Minibinder design against an Actinomycetes transposase

This site on an Actinomycetes transposase asks a binder to cover nonpolar surface among charged and polar side chains. Leucine, valine and alanine lie along its helices, flanked by arginine, lysine, glutamine and histidine, with a loop at one edge. Burying the nonpolar groups is generally favorable, but any polar group that loses its water in the process needs a new partner.

The target sequence, which may be one domain of the protein, is: MTLTTTRISPDWPCQVKTPGSYDWERSAAKWLRELVPARYASYPALIRHPVLLARHAQIQVQQEIRVARTALQTARADLPGLGLPESVIEHTIKLYAAEVLQLQHIARSVRAVSQALVEHNAGR

The starting binder, 64 residues long, is: SDLSIDETFKLTDEQWDKAFELFIEQLIKDGQYEAAKRNSGSVEYYLSLIEEFKNVVYKEFYAN

A model of the two together, with the target as the first chain:
């Protein structure tokens, strides 16, 4: 393996070794497995091919953003029907808002890792 | 900004993508993006960023 000087995406996740370092694909796969339901992380094709795992993780995170946005957008209408105090409702809305921001940030990092895996796979 | 959380997050997918790009640009400009990356697993950290995001949305979509 030849170490190359490569400009790293500003979105590169702290949990993954930089591209071109020893074992960076393995570290990428380890991080990506944390982002998908466990059953997908055990599928042989996804274990063997980190680029497929990254594609699945992109889809997964995008769906989670949609769920979190829906939960946020409906919370004010739905939560009072559960008998919850106003302070709990307000905190829950804040948590959904924070979740949306967190997931969107993770989605950027997944895209950066996915692109690096695609480029590596194409240039092998 | 006096924009409510509900109003801030009531955006189309296109508006949302634009707002978030601007938010990231603001974090980079303010020197905060590396801290955000280090704390990407902490919902508490993102609770602290809600007001900055509200300001970005207000400026882009609600200010004249």
């Amino acid at each position: 393996m030849t170490l190359t000087t490569t400009r790293i995406s500003p979105d590169w996740p702290c949990q993954v070794k930089t591209p071109g370092s020893y074992d960076w694909e393995r570290s990428a796969a380890k991080w990506l497995r944390e982002l998908v339901p466990a059953r997908y992380a055990s599928y042989p094709a996804l274990i063997r091919h980190p680029v497929l795992l990254a594609r699945h993780a992109q889809i997964q995170v995008q769906q989670e953003i949609r769920v979190a946005r829906t939960a946020l957008q409906t919370a004010r209408a739905d939560l009072p029907g559960l008998g919850l105090p106003e302070s709990v409702i307000e905190h829950t809305i804040k948590l959904y808002a924070a979740e949306v921001l967190q997931l969107q940030h993770i989605a950027r990092s997944v895209r950066a890792v996915s692109q690096a895996l695609v480029e590596h796979n194409a240039g092998r | 900004s006096d924009l409510s959380i509900d109003e801030t997050f009531k955006l189309t997918d296109e508006q949302w993508d634009k707002a978030f790009e601007l938010f990231i640009e603001q974090l980079i400009k303010d020197g905060q993006y590396e801290a955000a990356k280090r704390n990407s697993g902490s919902v508490e950290y993102y609770l602290s960023l809600i007001e900055e995001f509200k300001n970005v949305v207000y400026k882009e979509f609600y200010a004249n």

All structures and outcomes here are computed, so each verdict rests on prediction rather than experiment. Each mutant is made from the current lead and compared with it, beginning with the starting binder.

1. I24S with A36S scores about level with the starting binder, and neither substitution is kept. In binder helix 2, Ile24 rests against target Arg108, which serine hardly reaches. In helix 3, position 36 only grazes target His105 as either alanine or serine. The binder also loses the Glu21 salt bridge to target Arg108 and the hydrogen bonds from Tyr33 and Tyr46 to target His105. The contacts do not explain why these losses cost so little.

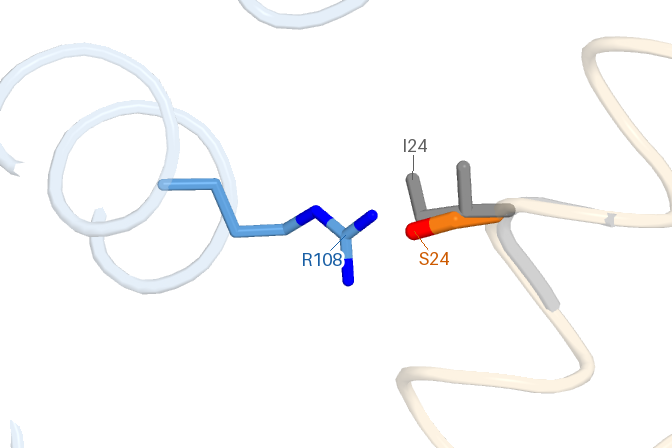
I24S is shown beside target Arg108, with the old side chain in gray, the new one in orange and the target in blue. Throughout, dashed lines are the polar contacts of just the one model drawn; the text goes by what most predictions agree on, which may be fewer bonds.

2. K37S makes no appreciable difference to the calculation and is set aside. Lys37, in binder helix 3, hydrogen bonds to the backbone of target Pro10 and lies against target His105. The shorter serine only brushes target Trp12, Cys14 and His105, so the lysine's contacts appear dispensable.

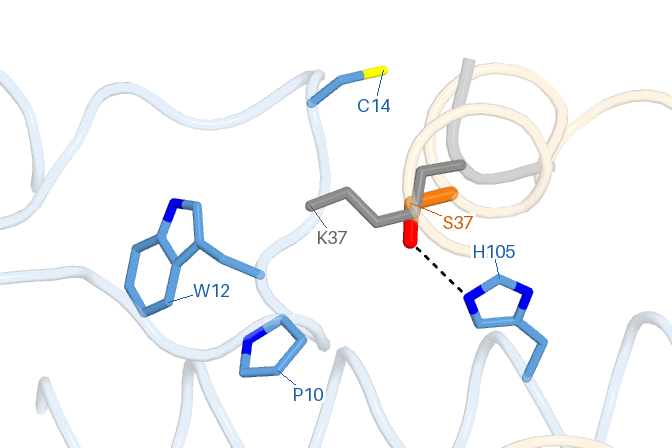
K37S is shown with target Pro10, Trp12, Cys14 and His105.

3. W16L is predicted to bind more tightly and becomes the current lead. Trp16, in binder helix 2, contacts target Arg69, Val100 and Gln104 and hydrogen bonds to that glutamine. Leucine retains the packing against Arg69 and Gln104 but gives up the rest. Elsewhere, binder Phe9 gains a backbone hydrogen bond with target Arg69, and binder Glu21 loses its salt bridge. A smaller nonpolar side chain may let the neighboring backbone settle more comfortably against the target.

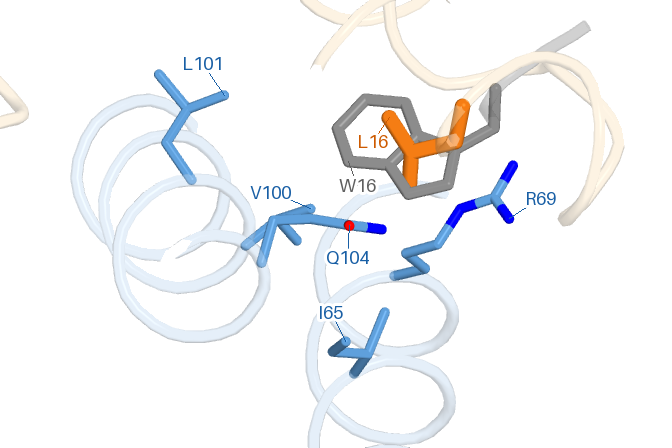
W16L is shown among target Ile65, Arg69, Val100, Leu101 and Gln104.

4. With D17E the score is essentially unchanged, and aspartate stays. Asp17, in binder helix 2, lies just within reach of target Gln104. Glutamate keeps the charge and extends toward target Gln62 as well, but engages neither glutamine closely, which suggests a peripheral position.

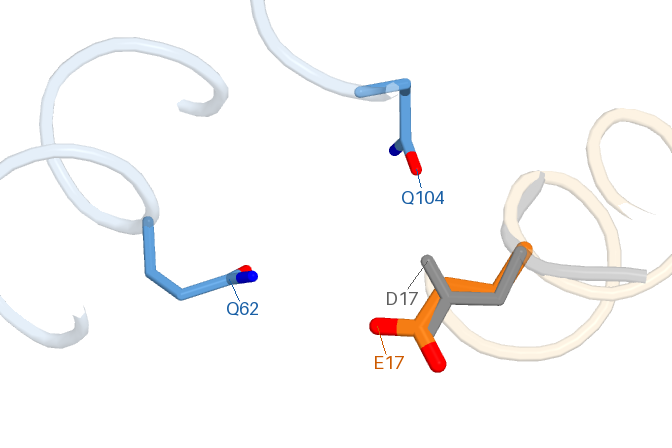
D17E is shown near target Gln62 and Gln104.

5. F53V scores below the current lead and is dropped. Both side chains contact target Leu101 from binder helix 4, but helix 1 rearranges its contacts. Binder Ile5 trades target Lys94 for Ala97, binder Asp6 picks up target Ile93, and binder Phe9 loses target Val100 and its backbone hydrogen bond with target Arg69. The large ring at position 53 may help hold helix 1 in place.

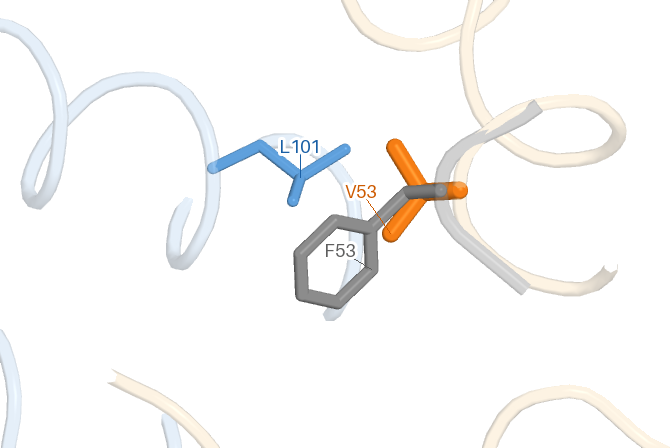
F53V is shown against target Leu101.

6. The calculation is largely indifferent to L47E, so leucine remains. Leu47, in binder helix 4, covers target Lys94, Leu95 and Ala98, whereas glutamate keeps only Ala98. Tolerance of both a charge and reduced packing suggests that this position is partly exposed to water.

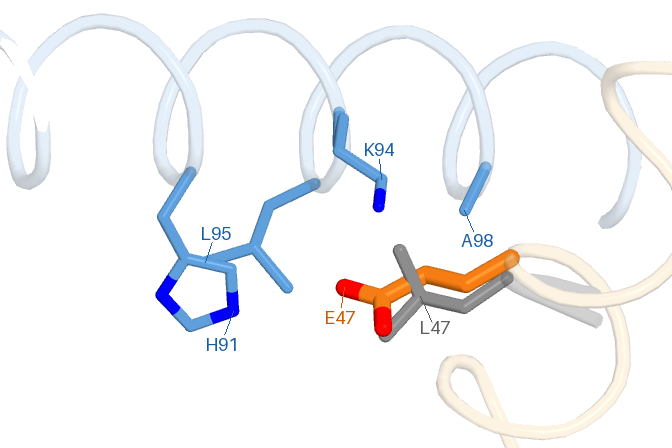
L47E is shown with target His91, Lys94, Leu95 and Ala98.

7. K10H with L16E scores far below the current lead and is discarded. In the lead, the binder's loop residue Lys10 only skims target Arg69 and Gln73, while binder Leu16 sits against target Arg69 and Gln104. The mutant cannot be placed reliably, so its contacts are unknown. Partly burying a carboxylate at position 16 is a plausible cost, even near an arginine, but the effects of the two substitutions cannot be separated.

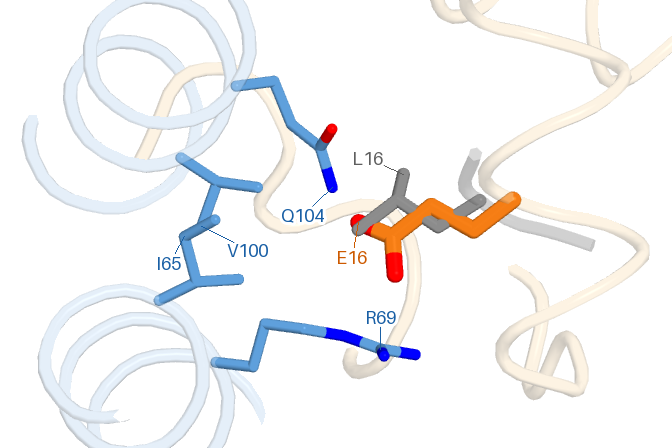
L16E is laid onto the earlier design's pose, with target Ile65, Arg69, Val100 and Gln104.

8. A36L is favored by the calculation and joins W16L in the current lead. From binder helix 3, alanine scarcely reaches target His105, while leucine packs against it. Binder Lys37 gives up its own contact with that histidine, and binder Ile50 gains one with target Ala97. Leucine probably fills space beside the imidazole ring that alanine, like the serine of mutant 1, leaves open.

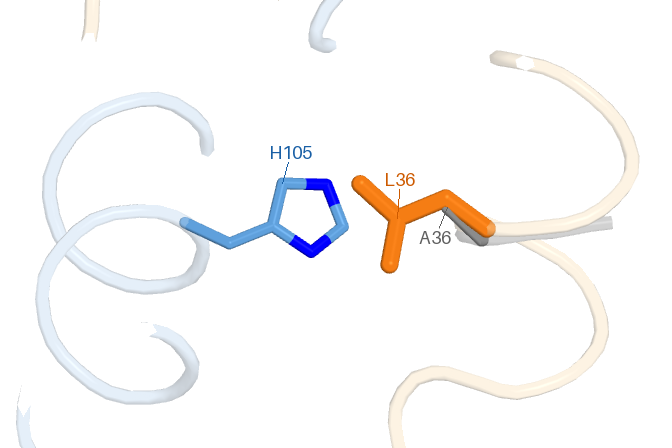
A36L is shown beside target His105.

9. D6R is predicted to bind much more weakly and is not carried forward. Asp6, in binder helix 1, lies against target Arg76 and forms a salt bridge with it. The prediction gives no dependable arrangement for the mutant complex. The likely cause is the charge reversal, which would replace an attractive pair with two neighboring positive charges.

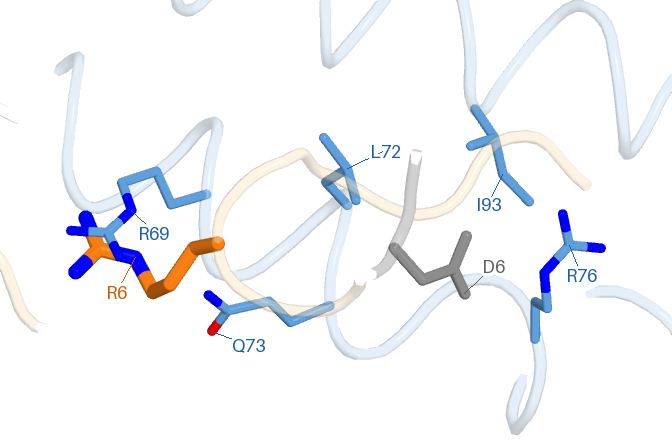
D6R is laid onto the earlier design's pose, with target Arg69, Leu72, Gln73, Arg76 and Ile93.

10. F9I with I50L is disfavored, and the current lead stands. Phe9, in binder helix 1, spans target Leu72, Ala97, Val100 and Leu101. Isoleucine holds only Leu72 of that patch, keeping the backbone hydrogen bond with target Gln73 but losing the one with Arg69. In binder helix 4, Leu50 adds target Leu101 to the Lys94 and Ala97 contacts of the isoleucine it replaces, while binder Ile5 shifts from target Lys94 to Ala97. A poorer fit of the beta-branched side chain at position 9 could explain the result, though I50L may contribute.

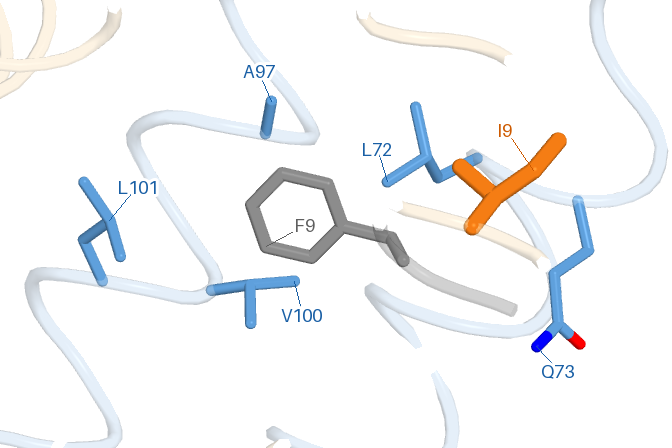
F9I is shown among target Leu72, Gln73, Ala97, Val100 and Leu101.

11. D6E with K37R scores above the current lead, and both substitutions are carried forward. Binder Glu6 preserves the salt bridge to target Arg76, now packs against target Leu72 and Ile93, and makes a backbone hydrogen bond with target Gln73, which binder Phe9 relinquishes. Binder Arg37 hydrogen bonds to the backbone of target Trp12 instead of Pro10 and lies against target Cys14. Binder Tyr33 switches its hydrogen bond from target Asp11 to the Pro10 backbone, binder Val43 gains contact with target Ala98, and binder Ile24 leaves target Arg108. Both substitutions keep their charge while adding reach, which may improve the fit, but neither can be credited alone.

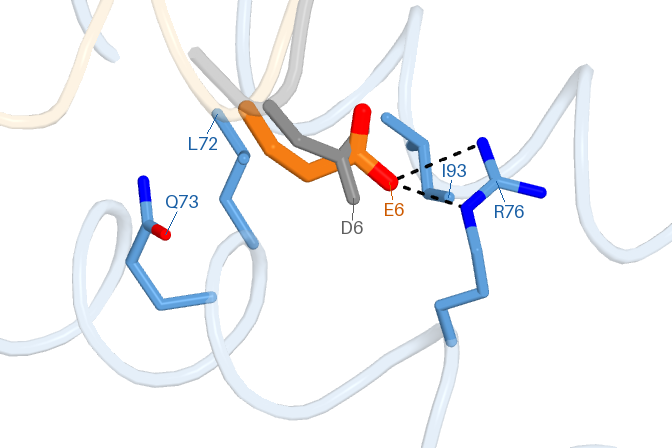
D6E is shown with target Leu72, Gln73, Arg76 and Ile93.

12. L16W with V43Y is predicted to bind more weakly, and neither is retained. The restored binder Trp16 touches target Val100 and hydrogen bonds to target Gln104, but lacks leucine's contact with target Arg69. In binder helix 4, Tyr43 keeps valine's contact with target Ala98 and adds target Leu95, which binder Leu47 loses. The hydrogen bonds from binder Phe9 to target Arg69 and from binder Tyr33 to target His105 also disappear. This agrees with the preference for leucine in mutant 3, although V43Y may share responsibility.

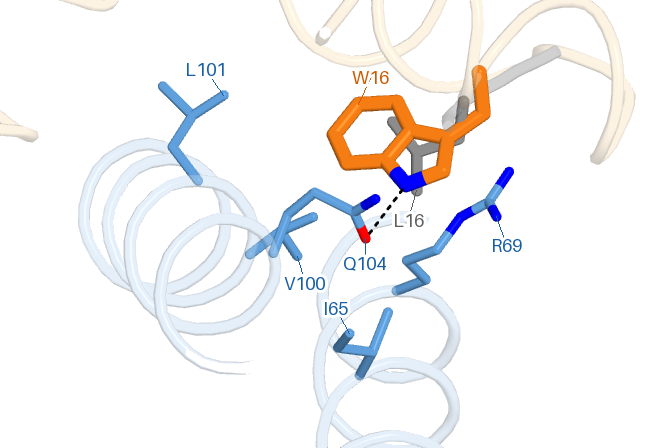
L16W is shown among target Ile65, Arg69, Val100, Leu101 and Gln104.

13. D13K with Y46Q is strongly disfavored and is discarded. In the current lead, Asp13 of binder helix 2 forms salt bridges with target Arg66 and Arg69. Tyr46 of binder helix 4 lies across target Ala98, Leu101, Gln102 and His105 and hydrogen bonds to the histidine. The mutant's placement is too uncertain to assign contacts. Lysine would be expected to repel the arginines, and glutamine would remove a broad aromatic surface, so either or both could account for the drop.

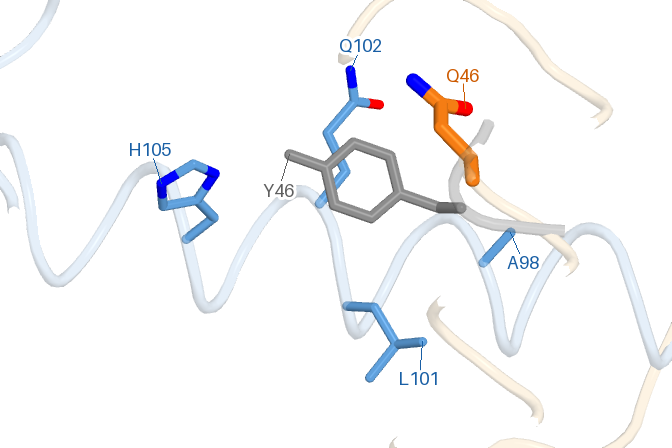
Y46Q is laid onto the earlier design's pose, with target Ala98, Leu101, Gln102 and His105.

14. F9L scores about the same as the current lead, which keeps phenylalanine. Binder Leu9 retains target Ala97 and Val100 and the backbone hydrogen bond with target Arg69, but loses target Leu72 and Leu101. Binder Ile5 also leaves Leu72. New contacts may compensate: binder Glu6 and Lys10 pack against target Arg76 and Gln73, respectively, and binder Asp17 hydrogen bonds to target Gln104. An aromatic ring therefore seems optional at position 9.

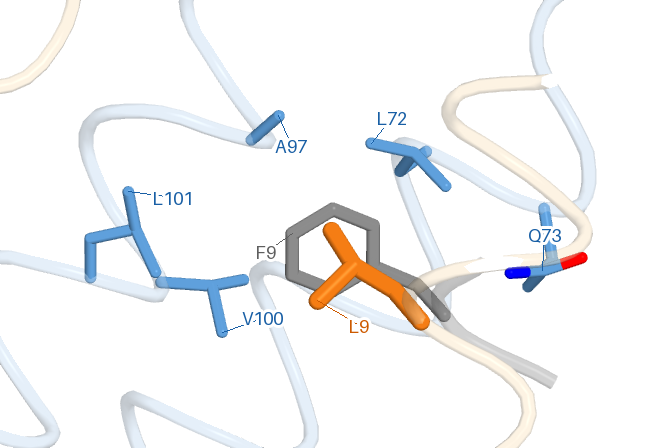
F9L is shown among target Leu72, Gln73, Ala97, Val100 and Leu101.

15. D17T is neither favored nor disfavored and is not adopted. Binder Thr17, like aspartate, makes only glancing contact with target Gln104. Together with D17E, this suggests that neither the charge nor the exact length matters much here.

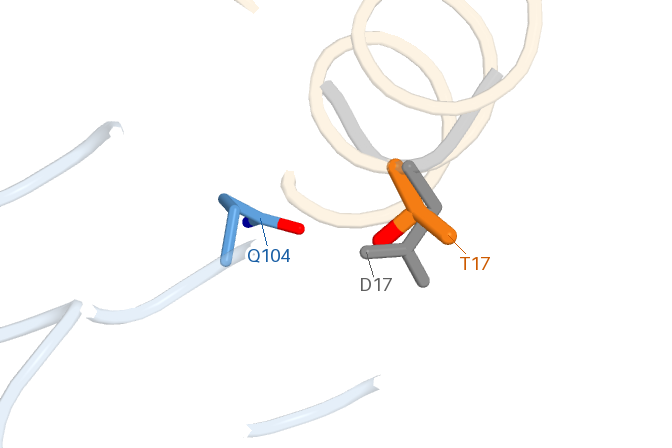
D17T is shown near target Gln104.

16. F20L leaves the prediction about where it is, and phenylalanine stays. Phe20, in binder helix 2, contacts target Leu101, Gln104, His105 and Arg108, and leucine keeps all but Leu101. Binder Ile5, Phe9 and Leu16 lose packing against target Leu72, Leu101 and Arg69, respectively. In exchange, binder Phe9 and Lys10 engage target Gln73, and binder Asp17 forms a salt bridge with target Arg108. The gains and losses appear to balance.

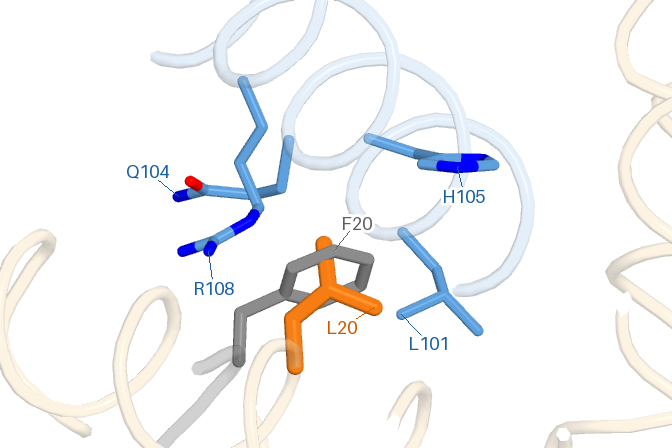
F20L is shown with target Leu101, Gln104, His105 and Arg108.

The best design of the series carries D6E, W16L, A36L and K37R. It scores far above the starting binder, and its interface is predicted with confidence. Its sequence is: SDLSIEETFKLTDEQLDKAFELFIEQLIKDGQYEALRRNSGSVEYYLSLIEEFKNVVYKEFYAN

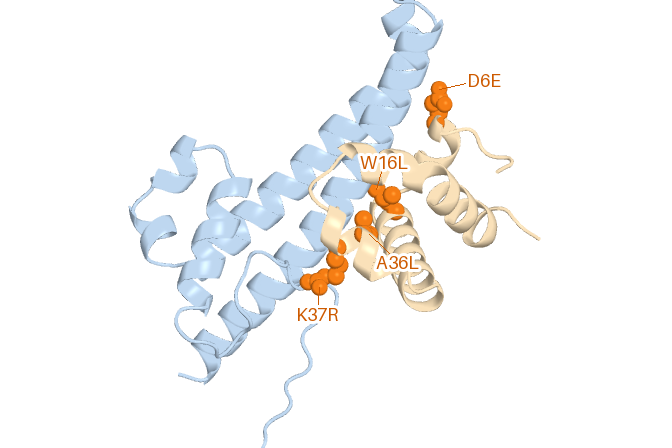
The whole final complex is shown with the target in pale blue, the binder in pale orange and the side chains that differ from the start as orange spheres.

For this target, the predictions favor a nonpolar center with acidic side chains facing the flanking arginines. Binder Phe9, Phe20, Tyr46, Ile50 and Phe53 cover the target helix from Lys94 to Arg108. Leucine serves about as well at binder position 9 or 20, each tested separately, while position 53 prefers phenylalanine to valine. Size is best matched to each spot: leucine is favored over tryptophan at binder position 16 and over alanine at position 36, beside target His105.

Around that center, the favored design pairs binder Glu6 with target Arg76 and binder Asp13 with target Arg66 and Arg69, while binder Tyr33 and Arg37 hydrogen bond to the backbone of the target loop. The benefit of Glu6 and Arg37 is shown only as a pair. Binder positions 17, 24 and 47 tolerate the polar replacements tried. The calculations argue most directly against arginine at binder position 6. They also suggest avoiding a positive charge at 13, a negative charge at 16, loss of the ring at 46 and isoleucine at 9, although each of those is tested only alongside another substitution.